Student: The target is a UPF0147 family protein from the DPANN group, and the binder is an antibody Fv.

Target: MPEAIQDVVELLAQIETDFSVPKNIRIRVRNAIDVLEDDSGSLLAVKADKALEELEAVSNDSNLPTYTRTQIWHIVSLLESNK

Starting design: VH: QVQLVQSGAEVKKPGSSVKVSCKASGYTFTIHRMHWVRQAPGQGLEWIGYIYPIIGLIEYNQKFKDKATITADESTNTAYMELSSLRSEDTAVYYCARGSNYLDYWGQGTLVTVSS VL: DIQMTQSPSTLSASVGDRVTITCSASSSVEEVHWYQQKPGKAPKLLIYTVSNLASGVPARFSGSGSGTEFTLTISSLQPDDFATYYCHQNTFSSSTFGQGTKVEVK

Co-folded model of the target and the binder:
């Protein structure tokens, strides 16, 4: 797994374990991590696009704390640049 | 091989200030929180605060918000903590530690001694 | 702030003993972590998220608990295990450690 994608997984893990973040959001974050960590042979671009779909849903949630929205923005930027 | 290397021991007079550094290597500096923790001689661990560089977030233990100032320099992968208006009770070893929920890597500690 | 109280403060034990250290929170916490510290050295992560061993930590260490009561157990104490142990809770805006438990030679 490329280092930039490892950074994305590490950033997502910090959101997943942040109990001030609503549980439905933390579940979507876990789904994104699972997609990125899947080594079934899928192309990185495919895995990244699936993770981005989960993160788009997170970004549209009105209960997302402001600092978490900033974290998501950086994660999306990293994924887009490295897929 | 994450490493956190702190600046050397300091001896300071009451009323002065000190700035402790913590240089990080072996990981992407900006994506992890850097915590500061102190330990007075013979005492336990006391959390001071952290910086989360990627989003510019700084959090302090309320006890230390008027004592400590936490900063980072992303160009040198270095976190700093400045302690102001030093008193003898500020004598302690100060640690930087990387982490989120838990602190997985620790610096070697910086002894700050405040005496006249 | 959530207070974390460890028991006992000092524990005298022999090599081979089963050692149990408890950590009580003043209100319910999601997770507790444990650190080992030897004199003159920085703390070292031992157990994270209640029960997960940090890398390189021997299997004789284990953790358990939930709510307000958490334990660290050493199944058969070894010479390398004489140290001070700290429990830790973290809510990203507040972080507290127990006062420490010193495990020393009987």
């Amino acid at each position: 797994m490329p280092e930039a994608i490892q950074d994305v997984v590490e950033l997502l893990a910090q959101i997943e374990t942040d109990f001030s973040v609503p549980k439905n959001i933390r579940i979507r974050v876990r789904n994104a991590i699972d997609v990125l960590e899947d080594d079934s042979g899928s192309l990185l671009a495919v895995k990244a696009d699936k993770a981005l779909e989960e993160l788009e849903a997170v970004s549209n949630d009105s209960n997302l704390p402001t600092y978490t929205r900033t974290q998501i923005w950086h994660i999306v930027s990293l994924l887009e640049s490295n897929k | 091989q994450v490493q956190l290397v702190q600046s050397g021991a300091e001896v300071k007079k009451p009323g002065s200030s000190v700035k402790v550094s913590c240089k990080a290597s072996g990981y992407t500096f900006t994506i992890h929180r850097m915590h500061w923790v102190r330990q007075a001689p013979g005492q336990g661990l006391e959390w001071i605060g952290y910086i989360y560089p990627i989003i510019g977030l700084i959090e302090y233990n309320q006890k230390f918000k008027d004592k400590a100032t936490i900063t980072a320099d992303e160009s040198t992968n270095t976190a700093y903590m400045e302690l102001s208006s030093l008193r003898s009770e500020d004598t302690a070893v100060y640690y930087c530690a990387r982490g989120s929920n838990y602190l997985d890597y620790w610096g070697q500690g910086t002894l700050v001694t405040v005496s006249s | 702030d959530i207070q974390m109280t460890q028991s006992p403060s000092t524990l005298s034990a022999s090599v081979g003993d089963r050692v149990t250290i408890t950590c009580s929170a003043s209100s319910s916490v999601e997770e507790v972590h444990w650190y080992q510290q030897k004199p003159g050295k920085a703390p070292k992560l031992l157990i994270y998220t209640v029960s997960n061993l940090a890398s390189g930590v021997p299997a004789r260490f284990s953790g358990s608990g939930s709510g307000t009561e958490f334990t660290l157990t050493i199944s058969s104490l070894q010479p390398d295990d004489f140290a001070t142990y700290y429990c830790h809770q973290n809510t990203f805006s507040s972080s507290t450690f127990g006062q420490g438990t010193k495990v020393e030679v009987k």

How does the antibody sit?

Tutor: Structures and binding outcomes here are all computed, not measured, and numbering runs sequentially along each chain. The heavy-chain loops lie across the target's helices, around Asp7 to Gln14 and Tyr67 to His74. The light-chain loops meet a target loop at Asp18 and Phe19.

Student: Heavy-chain Tyr52 hydrogen-bonds to target Gln14 and Gln71, and light-chain Glu30 rests on target Phe19. Are Y52D and E30M together predicted to strengthen or weaken binding?

Tutor: To weaken it greatly, with no reliable pose emerging. Aspartate may be too short to bridge the glutamines, though either mutation could be responsible.

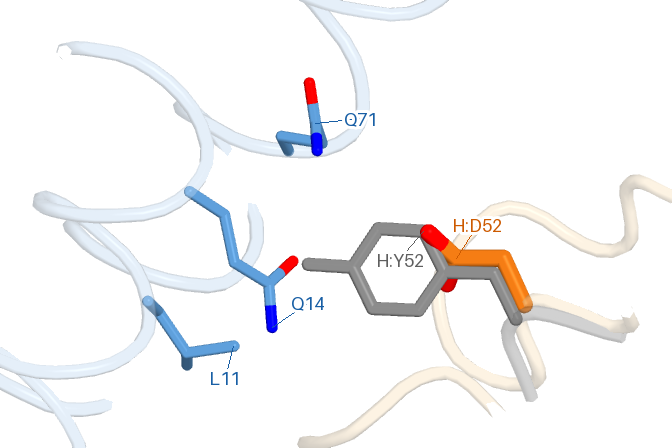
Heavy-chain Y52D near target Leu11, Gln14 and Gln71, with the old side chain gray, the new one orange and target residues blue. Each close-up shows one of several predicted models, with close polar atoms joined by dashes; the text goes by what most predictions agree on, which may be fewer bonds.

Student: Heavy-chain Ile31 packs against target Asp7 and Leu11, its backbone bonding to Gln14. Light-chain Phe92 touches target Asp18. Does I31L with F92S loosen the hold?

Tutor: Yes, the predicted hold is far looser, and the placement uncertain. Leucine branches differently and serine gives up a ring, so both could spoil packing.

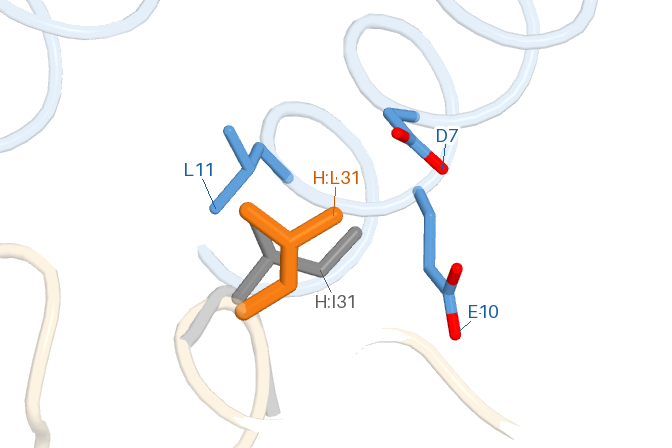
Heavy-chain I31L beside target Asp7, Glu10 and Leu11.

Student: Heavy-chain Ile54 contacts target Leu11 and His74, and light-chain Glu31 contacts target Phe19. Could I54G with E31Y boost binding?

Tutor: No, predicted binding falls sharply, without a dependable pose. Glycine probably leaves a hydrophobic patch uncovered; the tyrosine's share is unknown.

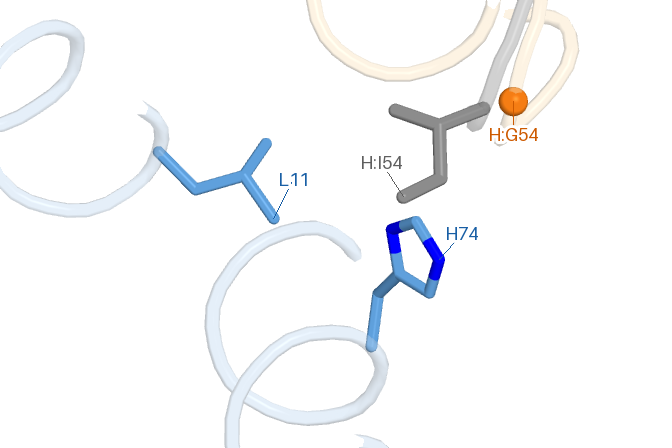
Heavy-chain I54G with target Leu11 and His74.

Student: Heavy-chain Thr28 hydrogen-bonds to target Asp7, which Ile31 also touches. Is the heavy-chain T28I, I31L mutant a poorer binder than the incumbent, our best design so far?

Tutor: Far poorer in the prediction, with no settled pose. Isoleucine lacks the hydroxyl that suits aspartate, but I31L is also a recurring suspect.

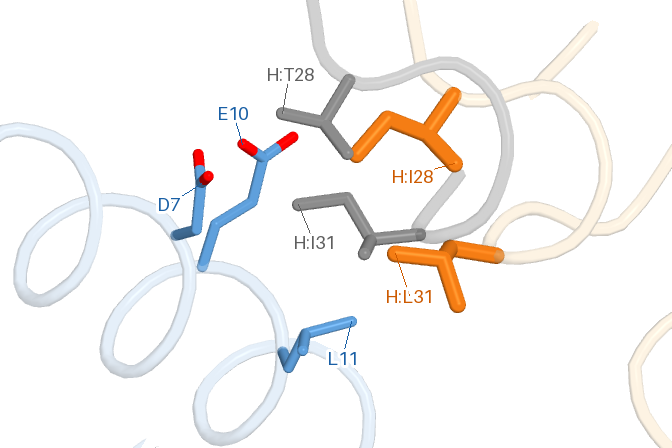
Heavy-chain T28I and I31L near target Asp7, Glu10 and Leu11.

Student: Heavy-chain Arg33 hydrogen-bonds to target Gln14, while heavy-chain Asn101 only grazes target Thr17. Which way do R33S and N101Y move binding?

Tutor: They are predicted to weaken it. Tyr101 packs against target Thr17 and Asp18 and hydrogen-bonds to the latter, while Ser33 makes no lasting contact. The added contacts apparently don't cover the cost of the pair.

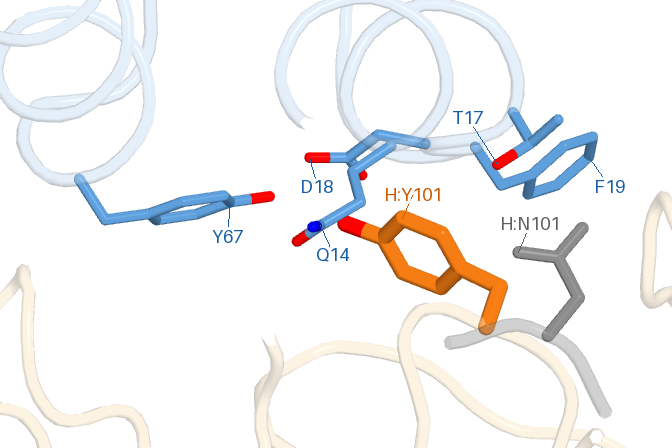
Heavy-chain N101Y among target Gln14, Thr17, Asp18, Phe19 and Tyr67.

Student: Take heavy-chain Asn101 by target Thr17 again, and light-chain Glu31 on target Phe19. Does N101F with E31T reduce the grip?

Tutor: Yes, the modelled grip is much reduced. Phe101 lies against target Asp18, and Thr31 still touches Phe19. A nonpolar ring may suit a carboxylate poorly, but the contacts don't explain so large a drop.

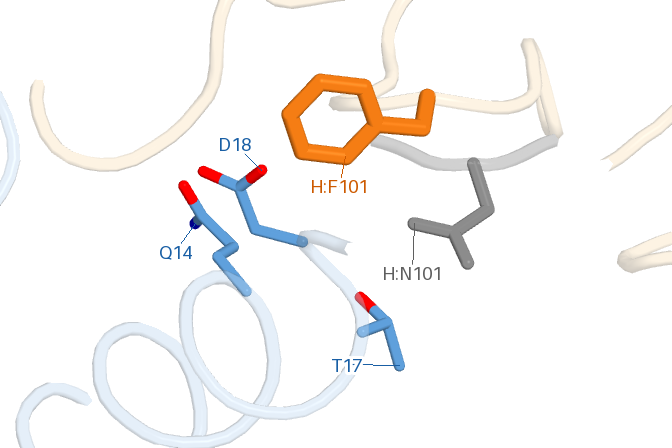
Heavy-chain N101F beside target Gln14, Thr17 and Asp18.

Student: Heavy-chain Ile31 sits on target Asp7 and Leu11, and light-chain Glu30 on target Phe19. Might I31N with E30I improve binding?

Tutor: No, expected binding drops steeply, and the docking is unresolved. Polar asparagine is plausibly a poor partner for Leu11, though E30I may contribute.

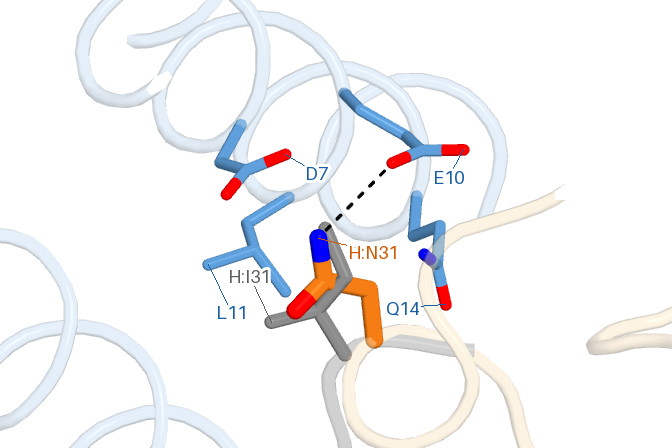
Heavy-chain I31N with target Asp7, Glu10, Leu11 and Gln14.

Student: Heavy-chain Tyr52 bonds to target Gln14 and Gln71, and heavy-chain Asn101 brushes target Thr17. Is the Y52F, N101D mutant poorer than the incumbent?

Tutor: Yes, it is predicted to be poorer. Phe52 packs on target Leu11 and Gln71 but loses both hydrogen bonds. Asp101 just skims target Thr17 and Phe19, and light-chain Phe92 shifts from target Asp18 to Tyr67. The missing hydroxyl or the extra negative charge near Asp18 could be the cost.

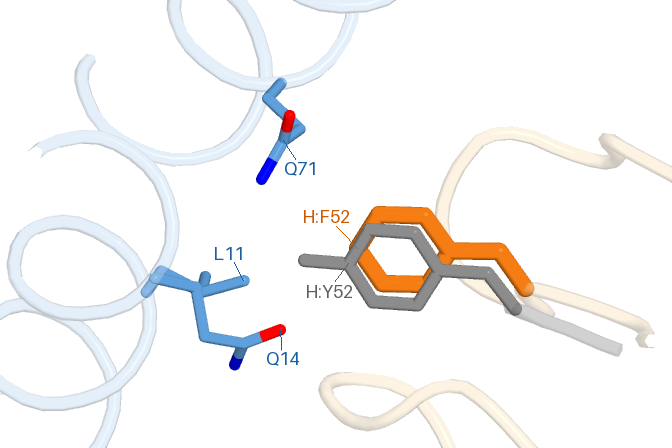
Heavy-chain Y52F near target Leu11, Gln14 and Gln71.

Student: Heavy-chain Thr28 bonds to target Asp7, and heavy-chain Ile54 covers target Leu11 and His74. Do T28L and I54M strengthen or weaken binding?

Tutor: They weaken predicted binding severely, leaving no trustworthy pose. Leucine cannot replace the hydroxyl's bond, and flexible methionine may fit less snugly than isoleucine.

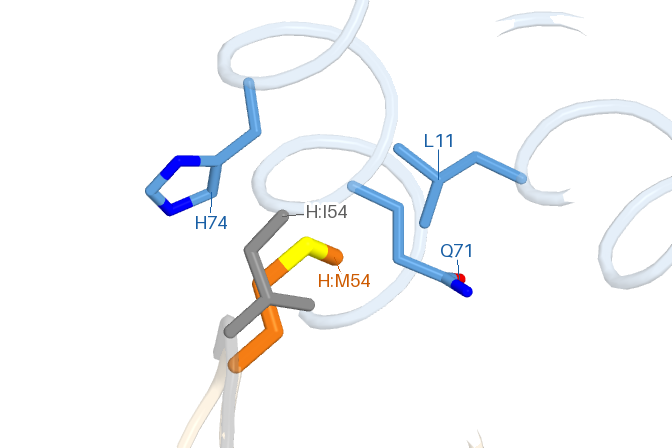
Heavy-chain I54M beside target Leu11, Gln71 and His74.

Student: Heavy-chain Ile31 and Arg33 both bond to target Gln14, the former through its backbone. Does I31Y with R33N loosen the hold?

Tutor: Yes, drastically in the model, which finds no clear placement. Tyrosine may be too bulky against the helix, and asparagine lacks arginine's reach.

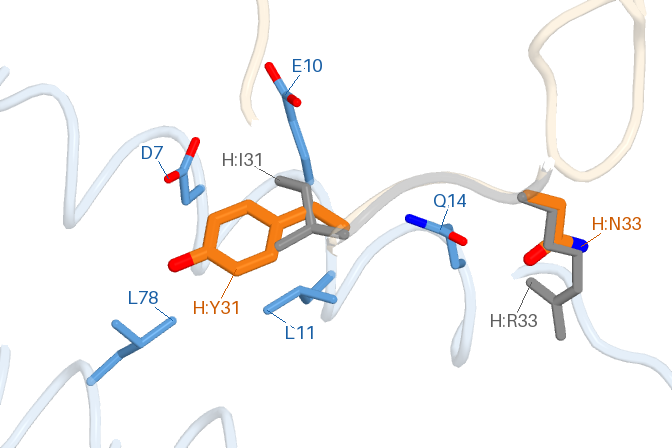
Heavy-chain I31Y and R33N overlaid on the earlier pose, with target Asp7, Glu10, Leu11, Gln14 and Leu78.

Student: Heavy-chain Ser100 packs against target Gln14, and neighbouring Asn101 grazes target Thr17. Could S100T with N101Y boost binding?

Tutor: No, computed binding is far weaker and the pose unreliable. Enlarging two adjacent residues may crowd this loop.

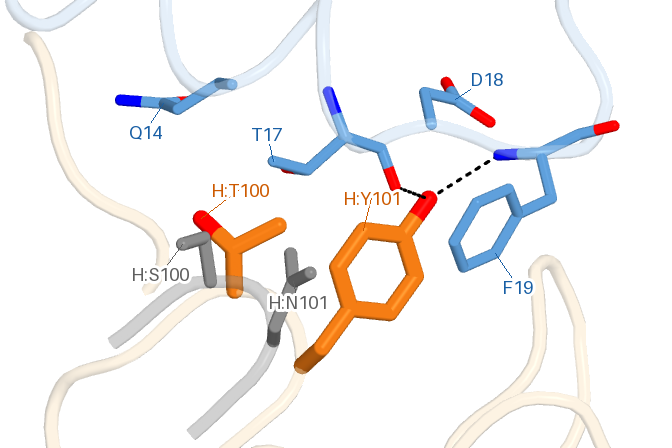
Heavy-chain S100T and N101Y near target Gln14, Thr17, Asp18 and Phe19.

Student: With heavy-chain Ile54 on target Leu11 and His74, and heavy-chain Asn101 near target Thr17, is the I54N, N101H mutant poorer than the incumbent?

Tutor: Much poorer, by prediction, with no convincing pose. Like glycine and methionine, asparagine may fail to reproduce isoleucine's fit, although each comes with another mutation.

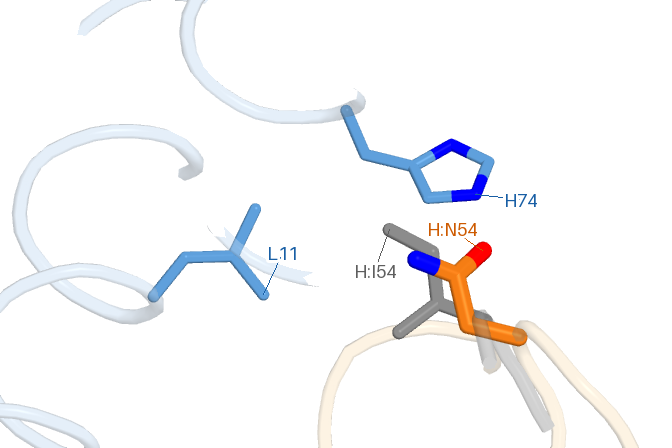
Heavy-chain I54N overlaid on the earlier pose, with target Leu11 and His74.

Student: Light-chain Glu30 touches target Phe19, while light-chain Ser93 has no consistent contact. Are E30T and S93F predicted to strengthen or weaken binding?

Tutor: To strengthen it, and this mutant becomes the incumbent. Thr30 keeps the Phe19 contact, and Phe93 packs on target Tyr67. Heavy-chain Asn101 gains a bond to target Thr17's backbone and packs on Asp18. Meanwhile, heavy-chain Arg33 loses target Gln14, and heavy-chain Tyr52 loses Gln71. New aromatic packing and less negative charge near an acidic target loop may both help; their effects can't be separated.

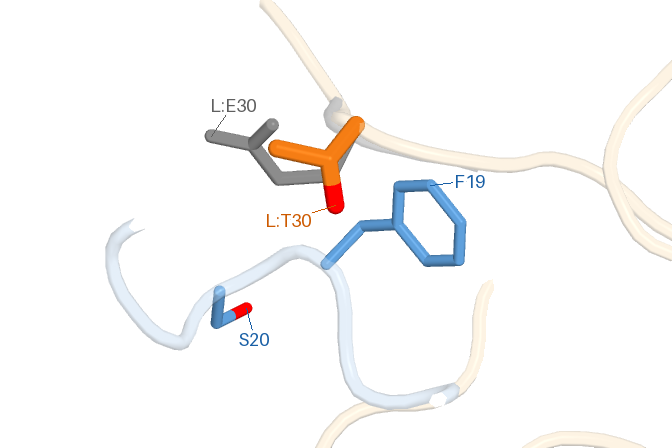
Light-chain E30T near target Phe19 and Ser20, with the preceding design overlaid on the mutant's pose.

Student: Heavy-chain Ile31 now touches target Asp7, Glu10 and Leu11, and light-chain Thr49 touches target Phe19. Does I31R with T49I reduce the hold?

Tutor: Yes, the predicted hold falls greatly and no firm pose appears. Arginine might seem suited to the target's acids, but every replacement of Ile31 accompanies a large loss, suggesting that shape matters here. T49I is never tested alone.

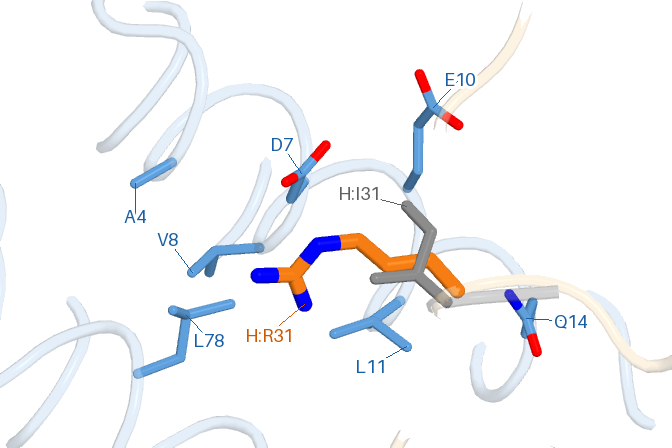
Heavy-chain I31R overlaid on the earlier pose, with target Ala4, Asp7, Val8, Glu10, Leu11, Gln14 and Leu78.

Student: Heavy-chain His32 hydrogen-bonds to target Glu10, and heavy-chain Ile55 packs on target Thr70, Gln71 and His74. Could H32Y with I55L boost binding?

Tutor: Yes, predicted binding improves, making this the incumbent. Tyr32 keeps the Glu10 bond and adds packing against Glu10 and Gln14, while Leu55 touches the same residues as isoleucine. The larger ring is a plausible source of the gain, though leucine may also fit better.

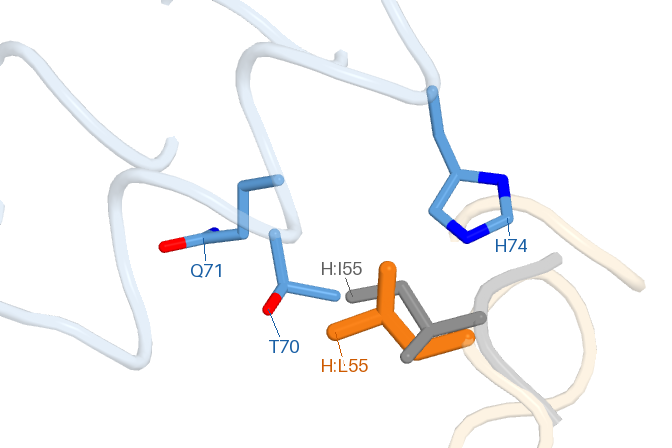
Heavy-chain I55L against target Thr70, Gln71 and His74.

Student: Heavy-chain Asn101 now bonds to the backbones of target Gln14 and Thr17 and to Thr17's side chain. Heavy-chain Leu103 makes no regular contact. Is the N101Y, L103F mutant poorer than the incumbent?

Tutor: Far poorer in the prediction, with its placement in doubt. Tyrosine probably cannot recreate the small amide's bonding network, and Phe103 might disturb the loop.

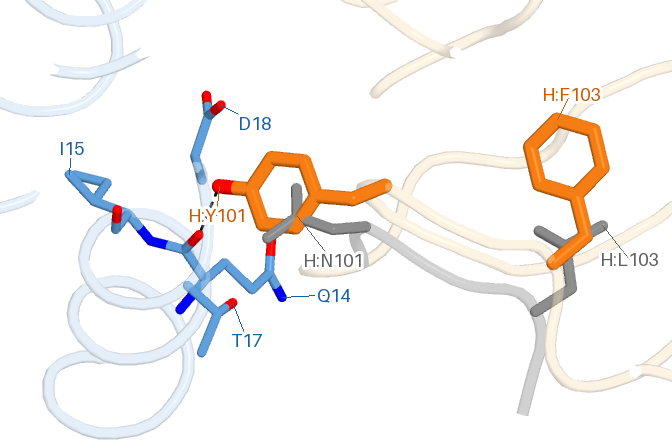
Heavy-chain N101Y and L103F near target Gln14, Ile15, Thr17 and Asp18.

Student: Which design comes out best overall?

Tutor: The one carrying light-chain E30T and S93F with heavy-chain H32Y and I55L. Its interface is modelled confidently, and its predicted binding is far better than the starting design's.

Final design: VH: QVQLVQSGAEVKKPGSSVKVSCKASGYTFTIYRMHWVRQAPGQGLEWIGYIYPILGLIEYNQKFKDKATITADESTNTAYMELSSLRSEDTAVYYCARGSNYLDYWGQGTLVTVSS VL: DIQMTQSPSTLSASVGDRVTITCSASSSVTEVHWYQQKPGKAPKLLIYTVSNLASGVPARFSGSGSGTEFTLTISSLQPDDFATYYCHQNTFFSSTFGQGTKVEVK

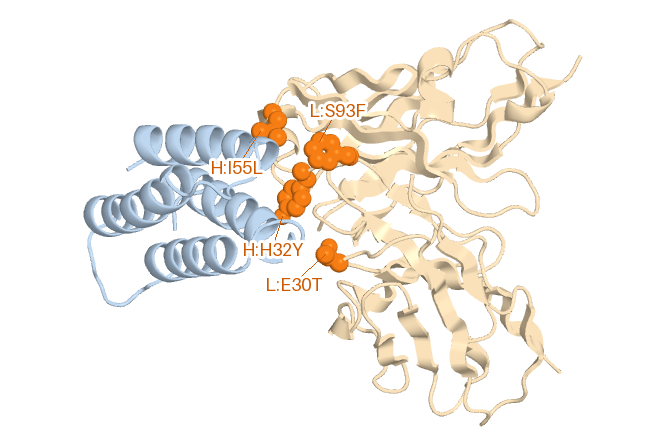
The final complex, with the target pale blue, the binder pale orange and side chains differing from the start as orange spheres.

Student: So what does this target want?

Tutor: On the heavy-chain side, the predictions favor branched hydrophobic residues against the helices: Ile31 and Ile54 on target Leu11, and Leu55 on target Thr70, Gln71 and His74. Around them they favor hydrogen-bonding side chains: Thr28 for target Asp7, Tyr32 for Glu10 and Tyr52 for Gln14. Small polar Ser100 and Asn101 suit the stretch from target Gln14 to Asp18.

On the light-chain side, they favor Phe92 and Phe93 against target Tyr67, with Thr30, Glu31 and Thr49 around target Phe19. Glu31 bonds to that residue's backbone despite lying near the like-charged Asp18.

They disfavor replacing heavy-chain Ile31 or Ile54, even with similar residues, removing the hydroxyls at heavy-chain 28 and 52, and putting a ring or an acid at heavy-chain 101. Since every mutant carries two mutations, these single-position preferences remain inferences.